Side-chain swaps in a minibinder against a plant C2 domain

The target is a C2 domain-containing protein from Pentapetalae, or possibly one domain of it.

Target sequence: MKEGILEVLIVNAEDIRHTNLIGRPAYYVILQCGTKEYRTKISPGKHKKVLWNEKFKFDFPLSEWKNLTHIKFRIMDKEFFKNNGFVGETRIHLGGIIIEGTDKGFIVVRPAPYNVVLEDDTYKGQIKIGFKFIAKVSLLRPQVLISIYS

Starting binder sequence: MSEEERIKKLKEAGVDVEEFLKEADELIELIEKLPSIKSERFKERAISLREQLLYGESFLAVLAQLRSLREEVEEEARRRR

All structures and effects on binding described here were computed, not measured.

The first mutant changed the binder's leucine 49 to methionine and glutamine 52 to threonine. In the third helix, Leu49 had rested against the target's Tyr123, and Gln52 had hydrogen-bonded to its Asn115. With these swaps introduced, binding was predicted to weaken greatly. No reliable bound arrangement emerged. Threonine may have been too short to reach Asn115, but either swap could have been responsible.

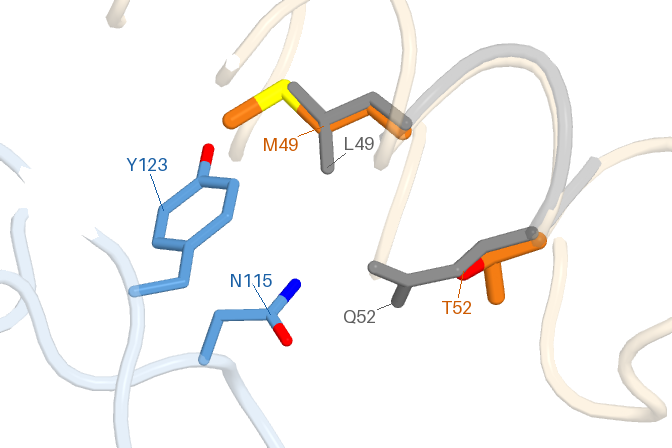
Leucine 49 to methionine and glutamine 52 to threonine, overlaid on the earlier pose near Asn115 and Tyr123, with old side chains gray, new ones orange and target residues blue. In every panel, a dashed line is a polar contact in that particular model; some don't hold up in repeat predictions, and the text doesn't count them.

Next, leucine 21 became phenylalanine, at a second-helix position with no lasting target contact. The predicted binding outlook was neutral, so the swap was dropped. Phe21 also stayed off the target, while elsewhere the binder's Leu60 gained a contact with the target's Val109 and Leu49 left the target's Tyr123.

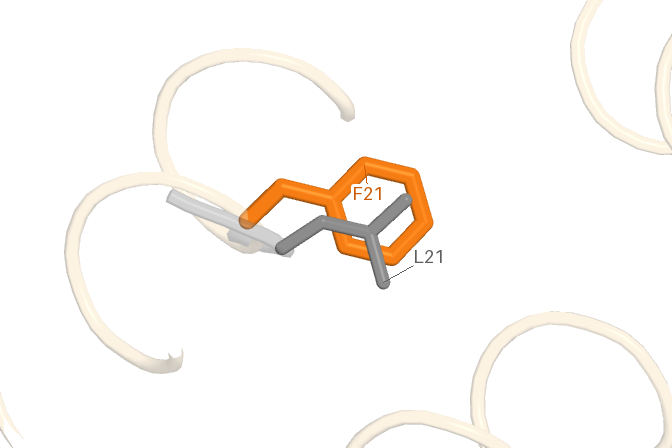
Leucine 21 to phenylalanine, with no target residue close enough to draw.

Glutamate 72 to serine altered a fourth-helix residue that had lain against the target's Arg91. What this did, in the model, was reduce binding. Ser72 hydrogen-bonded to Arg91 and the binder's Arg45 gained a salt bridge to the target's Asp121, but the binder's Leu49 and Gln65 lost packing contacts. A negative charge beside Arg91 may have been worth more than the new bonds.

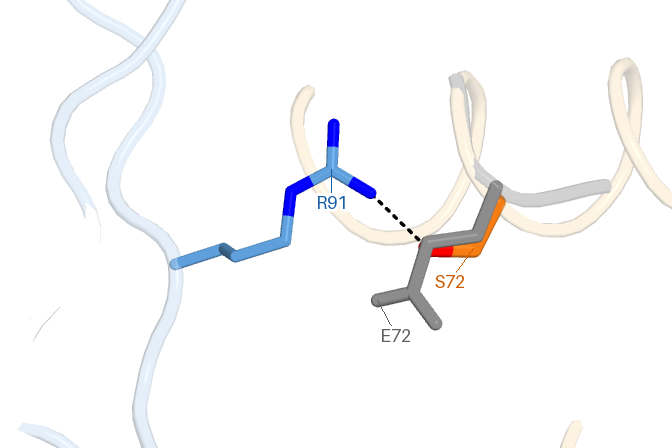
Glutamate 72 to serine beside the target's Arg91.

Serine 58 to arginine changed a loop residue that had only grazed the target's Ala112 and Pro113. Under this swap, predicted binding was worse. Arg58 found no stable partner, and the contacts did not explain the decline.

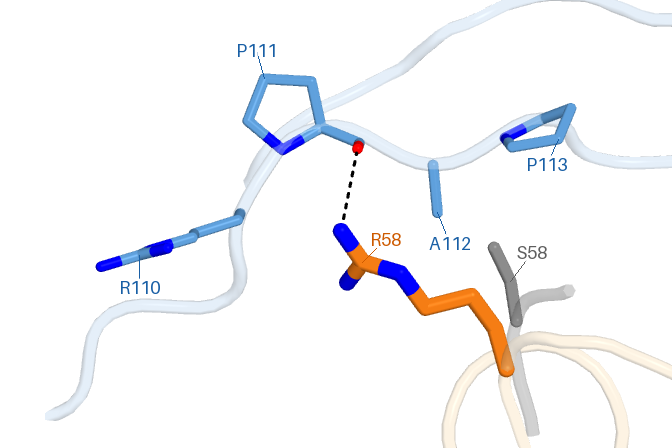
Serine 58 to arginine near the target's Arg110, Pro111, Ala112 and Pro113.

Arginine 41 to asparagine came with leucine 49 to isoleucine. Arg41 had hydrogen-bonded to the target's Asp120 backbone and lain along its Asp121 and Thr122, while Leu49 had touched its Tyr123. This mutant ranked far below the best design so far as a predicted binder, and its placement was uncertain. Asparagine lacks arginine's reach and charge, a plausible handicap beside two aspartates, though the swaps were not separated.

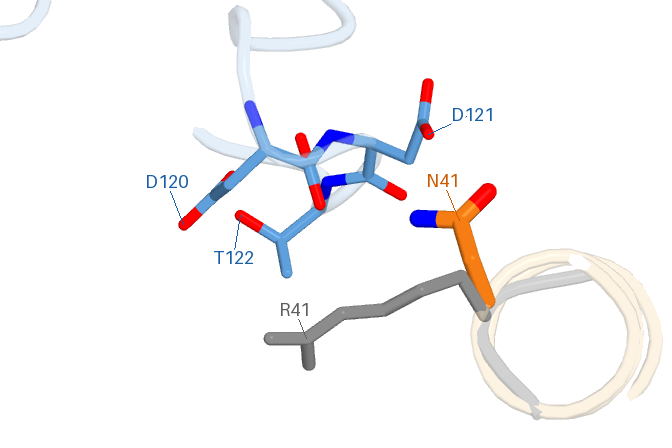
Arginine 41 to asparagine, overlaid on the earlier pose near the target's Asp120, Asp121 and Thr122.

Serine 68 to glycine removed a fourth-helix side chain. Ser68 had hydrogen-bonded to the backbone and side chain of the target's Arg91 and pressed against Arg91 and Ile92. The prediction read as a gain in affinity, and this became the best design so far. Gly68 only brushed the target's Arg91 and His93. The binder's Glu71 gained a hydrogen bond to the target's His70, although Gln65 lost some packing. Glycine usually destabilizes helices, but here it may have let the helix settle more comfortably against the target's strand.

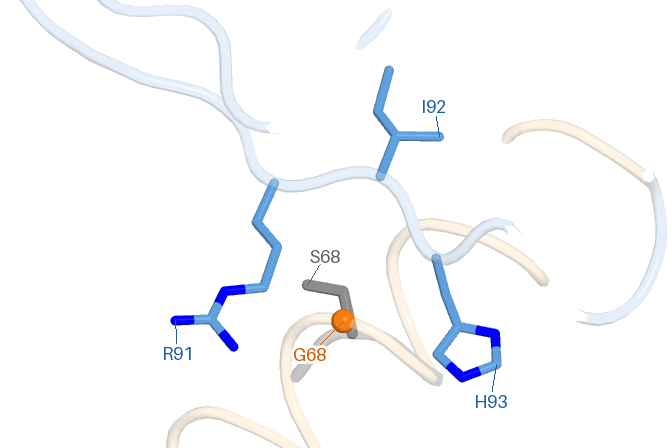
Serine 68 to glycine beside the target's Arg91, Ile92 and His93.

With Gly68 carried forward, glutamine 65 became glutamate. Gln65 had leaned on the target's Tyr114 and hydrogen-bonded to both the backbone and side chain of its Asn115. Once this swap was introduced, modelled binding weakened sharply. Glu65 kept those contacts, but the binder's Arg41 lost its hydrogen bond and Leu49 left the target's Tyr123. Glutamate has nearly the same shape, so the likely costs were burying a charge and losing the amide's hydrogen-bond donor.

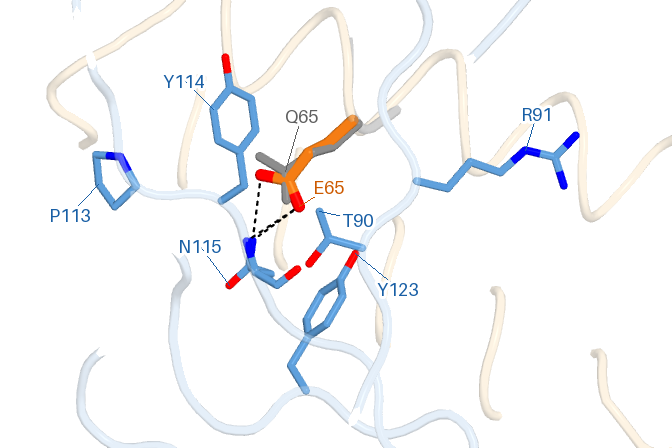
Glutamine 65 to glutamate near the target's Tyr114, Asn115 and Tyr123.

Another mutant combined arginine 41 to asparagine with glutamine 65 to tyrosine, replacing the binder's hydrogen-bond partners for the target's Asp120 and Asn115. The computed outlook was strongly negative. The binder had no convincing position on the target, perhaps because two polar anchors had changed at once.

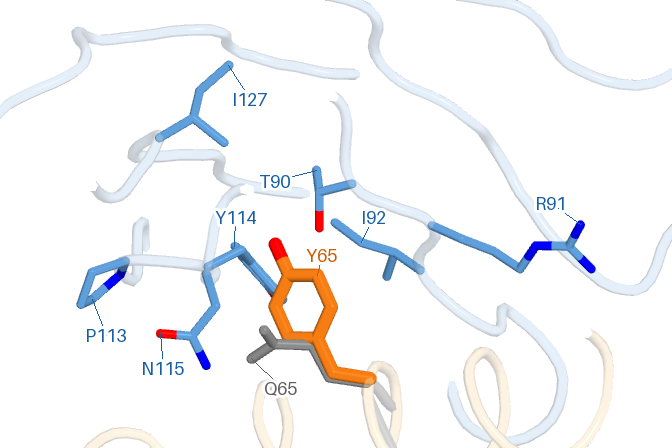
Glutamine 65 to tyrosine, overlaid on the earlier pose near the target's Arg91, Tyr114 and Asn115.

Serine 48 to isoleucine was paired with valine 62 to alanine. Ser48 had touched the target's Tyr123, whereas Val62 had no regular partner on the target. Together they boosted predicted binding, and both joined Gly68 in the best design so far. Ile48 lay against Tyr123 and Ala62 stayed clear of the target. The binder's Glu57 now met the target's Pro113, and Gln65 regained its packing on the target's Asn115. Isoleucine plausibly offered the aromatic ring a better hydrophobic surface, but neither swap was tried alone.

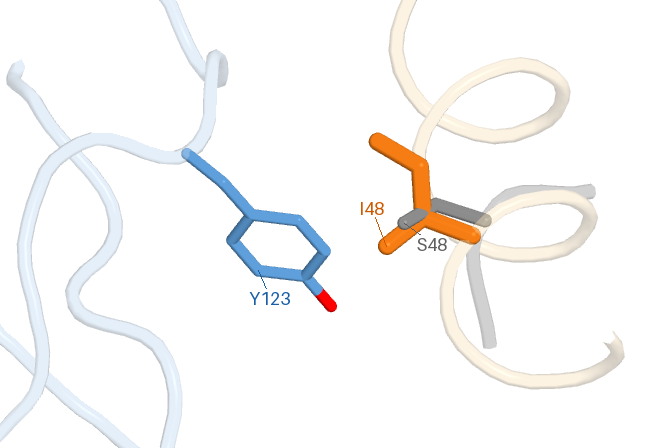
Serine 48 to isoleucine beside the target's Tyr123.

Alanine 61 to tryptophan and arginine 67 to threonine followed, at fourth-helix positions that had contacted the target's Tyr114 and His93, respectively. Under these swaps, predicted binding was far worse, with no dependable complex. Tryptophan may have overfilled a space suited to alanine, though the loss of Arg67 could also have contributed.

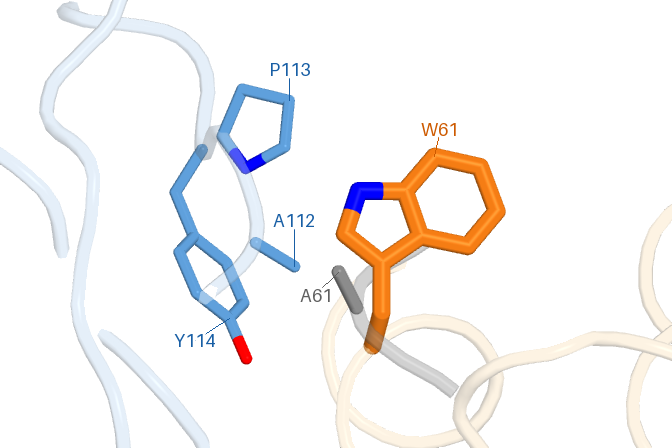
Alanine 61 to tryptophan near the target's Ala112, Pro113 and Tyr114.

Valine 17 to alanine and isoleucine 47 to leucine changed two residues without persistent target contacts. The mutant ranked alongside the best design so far in predicted binding and was not kept. Both new side chains remained away from the target, which probably explained the indifference.

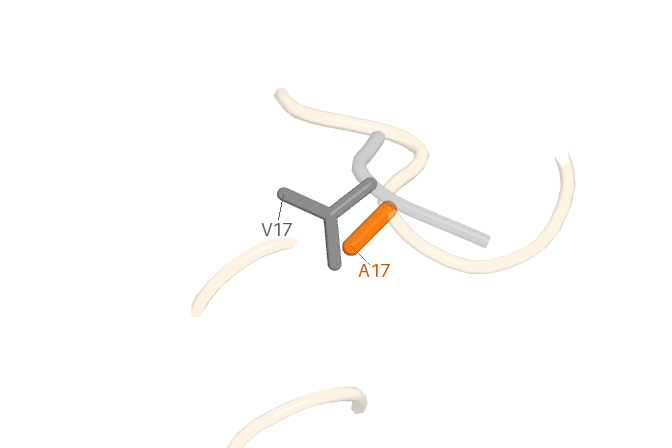
Valine 17 to alanine, with no target residue close enough to draw.

Leucine 49 to valine shortened a side chain resting on the target's Tyr123. The model suggested no real difference in affinity, and leucine stayed. Val49 still reached the ring, so a smaller hydrophobic residue apparently sufficed. This tolerance hinted that the earlier double mutants involving position 49 had suffered from their other swaps, without proving it.

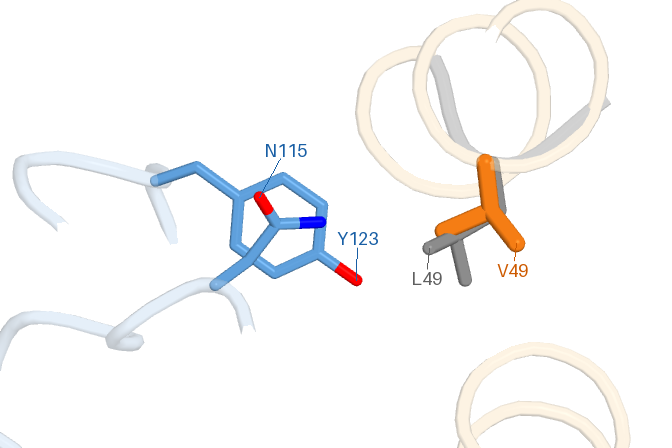
Leucine 49 to valine near the target's Asn115 and Tyr123.

Lysine 38 to aspartate came with arginine 45 to tyrosine, both in the third helix. Lys38 had skimmed the target's Asp121, and Arg45 had stretched across its Val117 and Tyr123. When these were introduced, binding was expected to weaken severely. The model could not place the binder with confidence. Removing two positive charges and adding a negative one probably suited this acidic patch poorly.

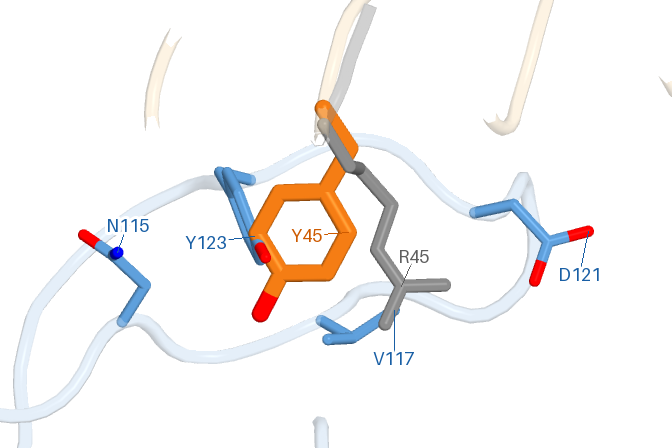
Arginine 45 to tyrosine, overlaid on the earlier pose near the target's Val117, Asp121 and Tyr123.

Arginine 45 to tryptophan changed the same contact with the target's Val117 and Tyr123, this time alone. The predicted outlook was negative. Trp45 kept both partners, touched the target's Asp121 and hydrogen-bonded to its backbone. However, the binder's Arg41 traded its contacts with the target's Asp120 and Thr122 for a salt bridge to Asp121, and the binder's Glu72 came near the like-charged target Glu89. The added contacts seemingly came at the expense of the surrounding fit.

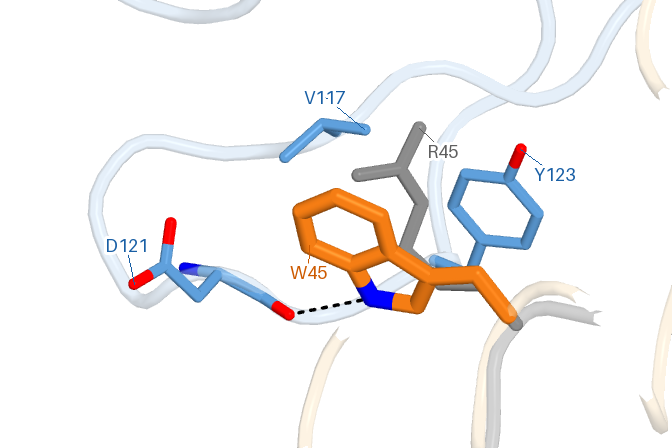
Arginine 45 to tryptophan beside the target's Val117, Asp121 and Tyr123.

Glycine 68 to tryptophan put a large ring where the binder had only brushed the target's Arg91 and His93. This cut predicted binding drastically. Trp68 lay against the target's Thr90, Arg91 and Val117, but the binder shifted. Its Ala64 lost a backbone hydrogen bond to the target's His93, and its Glu71 lost bonds to the target's Thr69 and Arg91. With glycine ahead of serine and tryptophan far behind, this site appeared to have very little room.

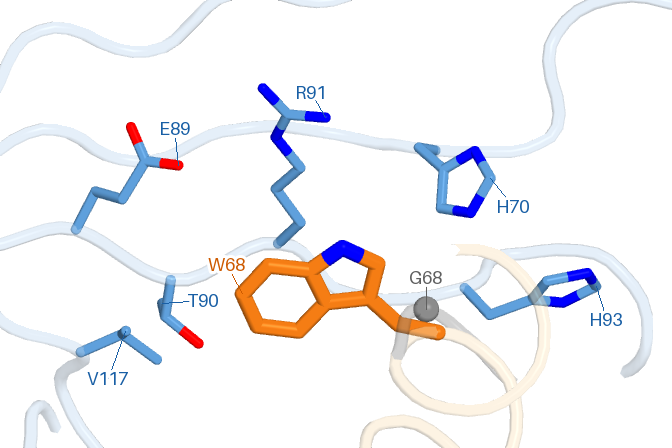
Glycine 68 to tryptophan near the target's Thr90, Arg91, His93 and Val117.

Arginine 45 to lysine was combined with glutamate 72 to glutamine. The old residues had touched the target's Val117 and Tyr123, and its Arg91, respectively. Under these conservative swaps, computed binding was much worse. Lys45 kept Tyr123 and formed a salt bridge and backbone hydrogen bond with the target's Asp121, but left Val117. Gln72 still touched Arg91, now without an opposing charge. Either loss could have mattered.

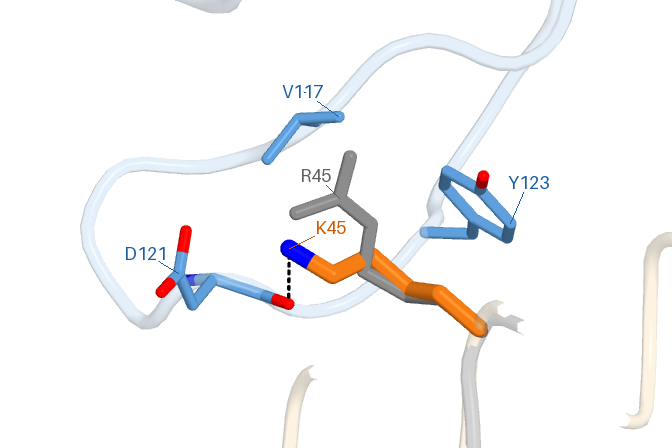
Arginine 45 to lysine beside the target's Val117, Asp121 and Tyr123.

Arginine 45 to leucine placed a shorter, nonpolar residue where arginine had spanned the target's Val117 and Tyr123. The mutant fell far below the best design so far in predicted binding. Leu45 touched only the target's Asn115. The binder's Arg41 and Leu49 lost packing, and its Glu72 again approached the target's Glu89. Across the swaps at position 45, arginine's combination of length, flat tip and positive charge seemed hard to replace.

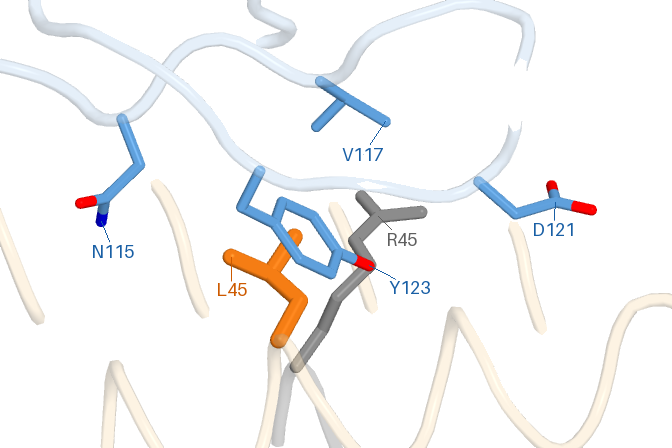
Arginine 45 to leucine near the target's Asn115, Val117, Asp121 and Tyr123.

Glutamine 65 to phenylalanine replaced the amide that had nestled against the target's Tyr114 and hydrogen-bonded to its Asn115. The prediction pointed to a large loss in affinity, with no trustworthy bound structure. Phenylalanine's ring could not make those bonds, and together with the glutamate result this suggested a need for a neutral, polar side chain.

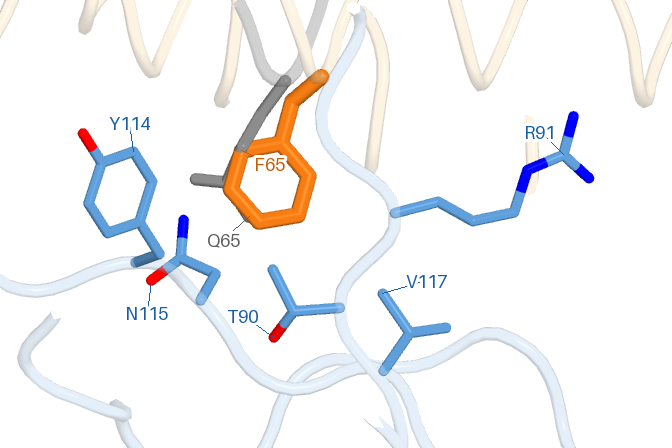
Glutamine 65 to phenylalanine near the target's Arg91, Tyr114 and Asn115.

Arginine 67 to serine shortened a residue lying against the target's His93. With this swap introduced, binding was predicted to weaken. Ser67 still touched His93, but presumably covered less of its ring.

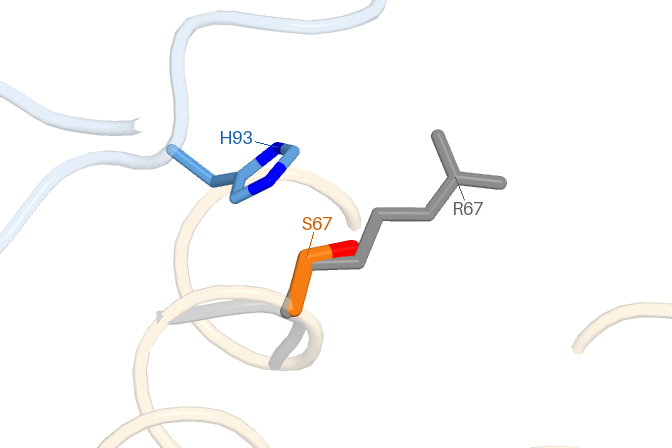
Arginine 67 to serine beside the target's His93.

The best design overall carried serine 48 to isoleucine, valine 62 to alanine and serine 68 to glycine. It was predicted to bind far better than the starting design, with a confidently modelled interface.

Final binder sequence: MSEEERIKKLKEAGVDVEEFLKEADELIELIEKLPSIKSERFKERAIILREQLLYGESFLAALAQLRGLREEVEEEARRRR

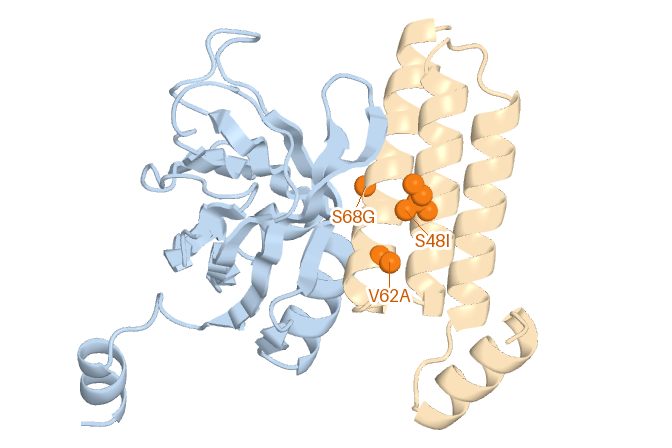
The final complex, with the target pale blue, the binder pale orange and the side chains that differ from the start as orange spheres.

Against this target, the predictions favored two helices laid along its strands. On the binder's third helix, they favored long, positive Arg41 and Arg45 near the target's Asp120 to Tyr123, hydrophobic residues at 48 and 49 against Tyr123, and Gln52 reaching Asn115, although positions 41, 48 and 52 were never changed alone. On the fourth helix, they favored the neutral amide of Gln65 at the target's Asn115, a long Arg67 over its His93, and the acidic Glu71, Glu72 and Glu75 around its Arg91. Glycine was preferred at 68, and Ala61 probably needed to stay small, leaving Ala64 close enough for its backbone bond to the target's His93. The predictions argued against bulk at 68, an acidic or aromatic residue at 65, arginine at 58, replacing Arg45, and neutralizing Glu72, even when the new side chain made contacts of its own.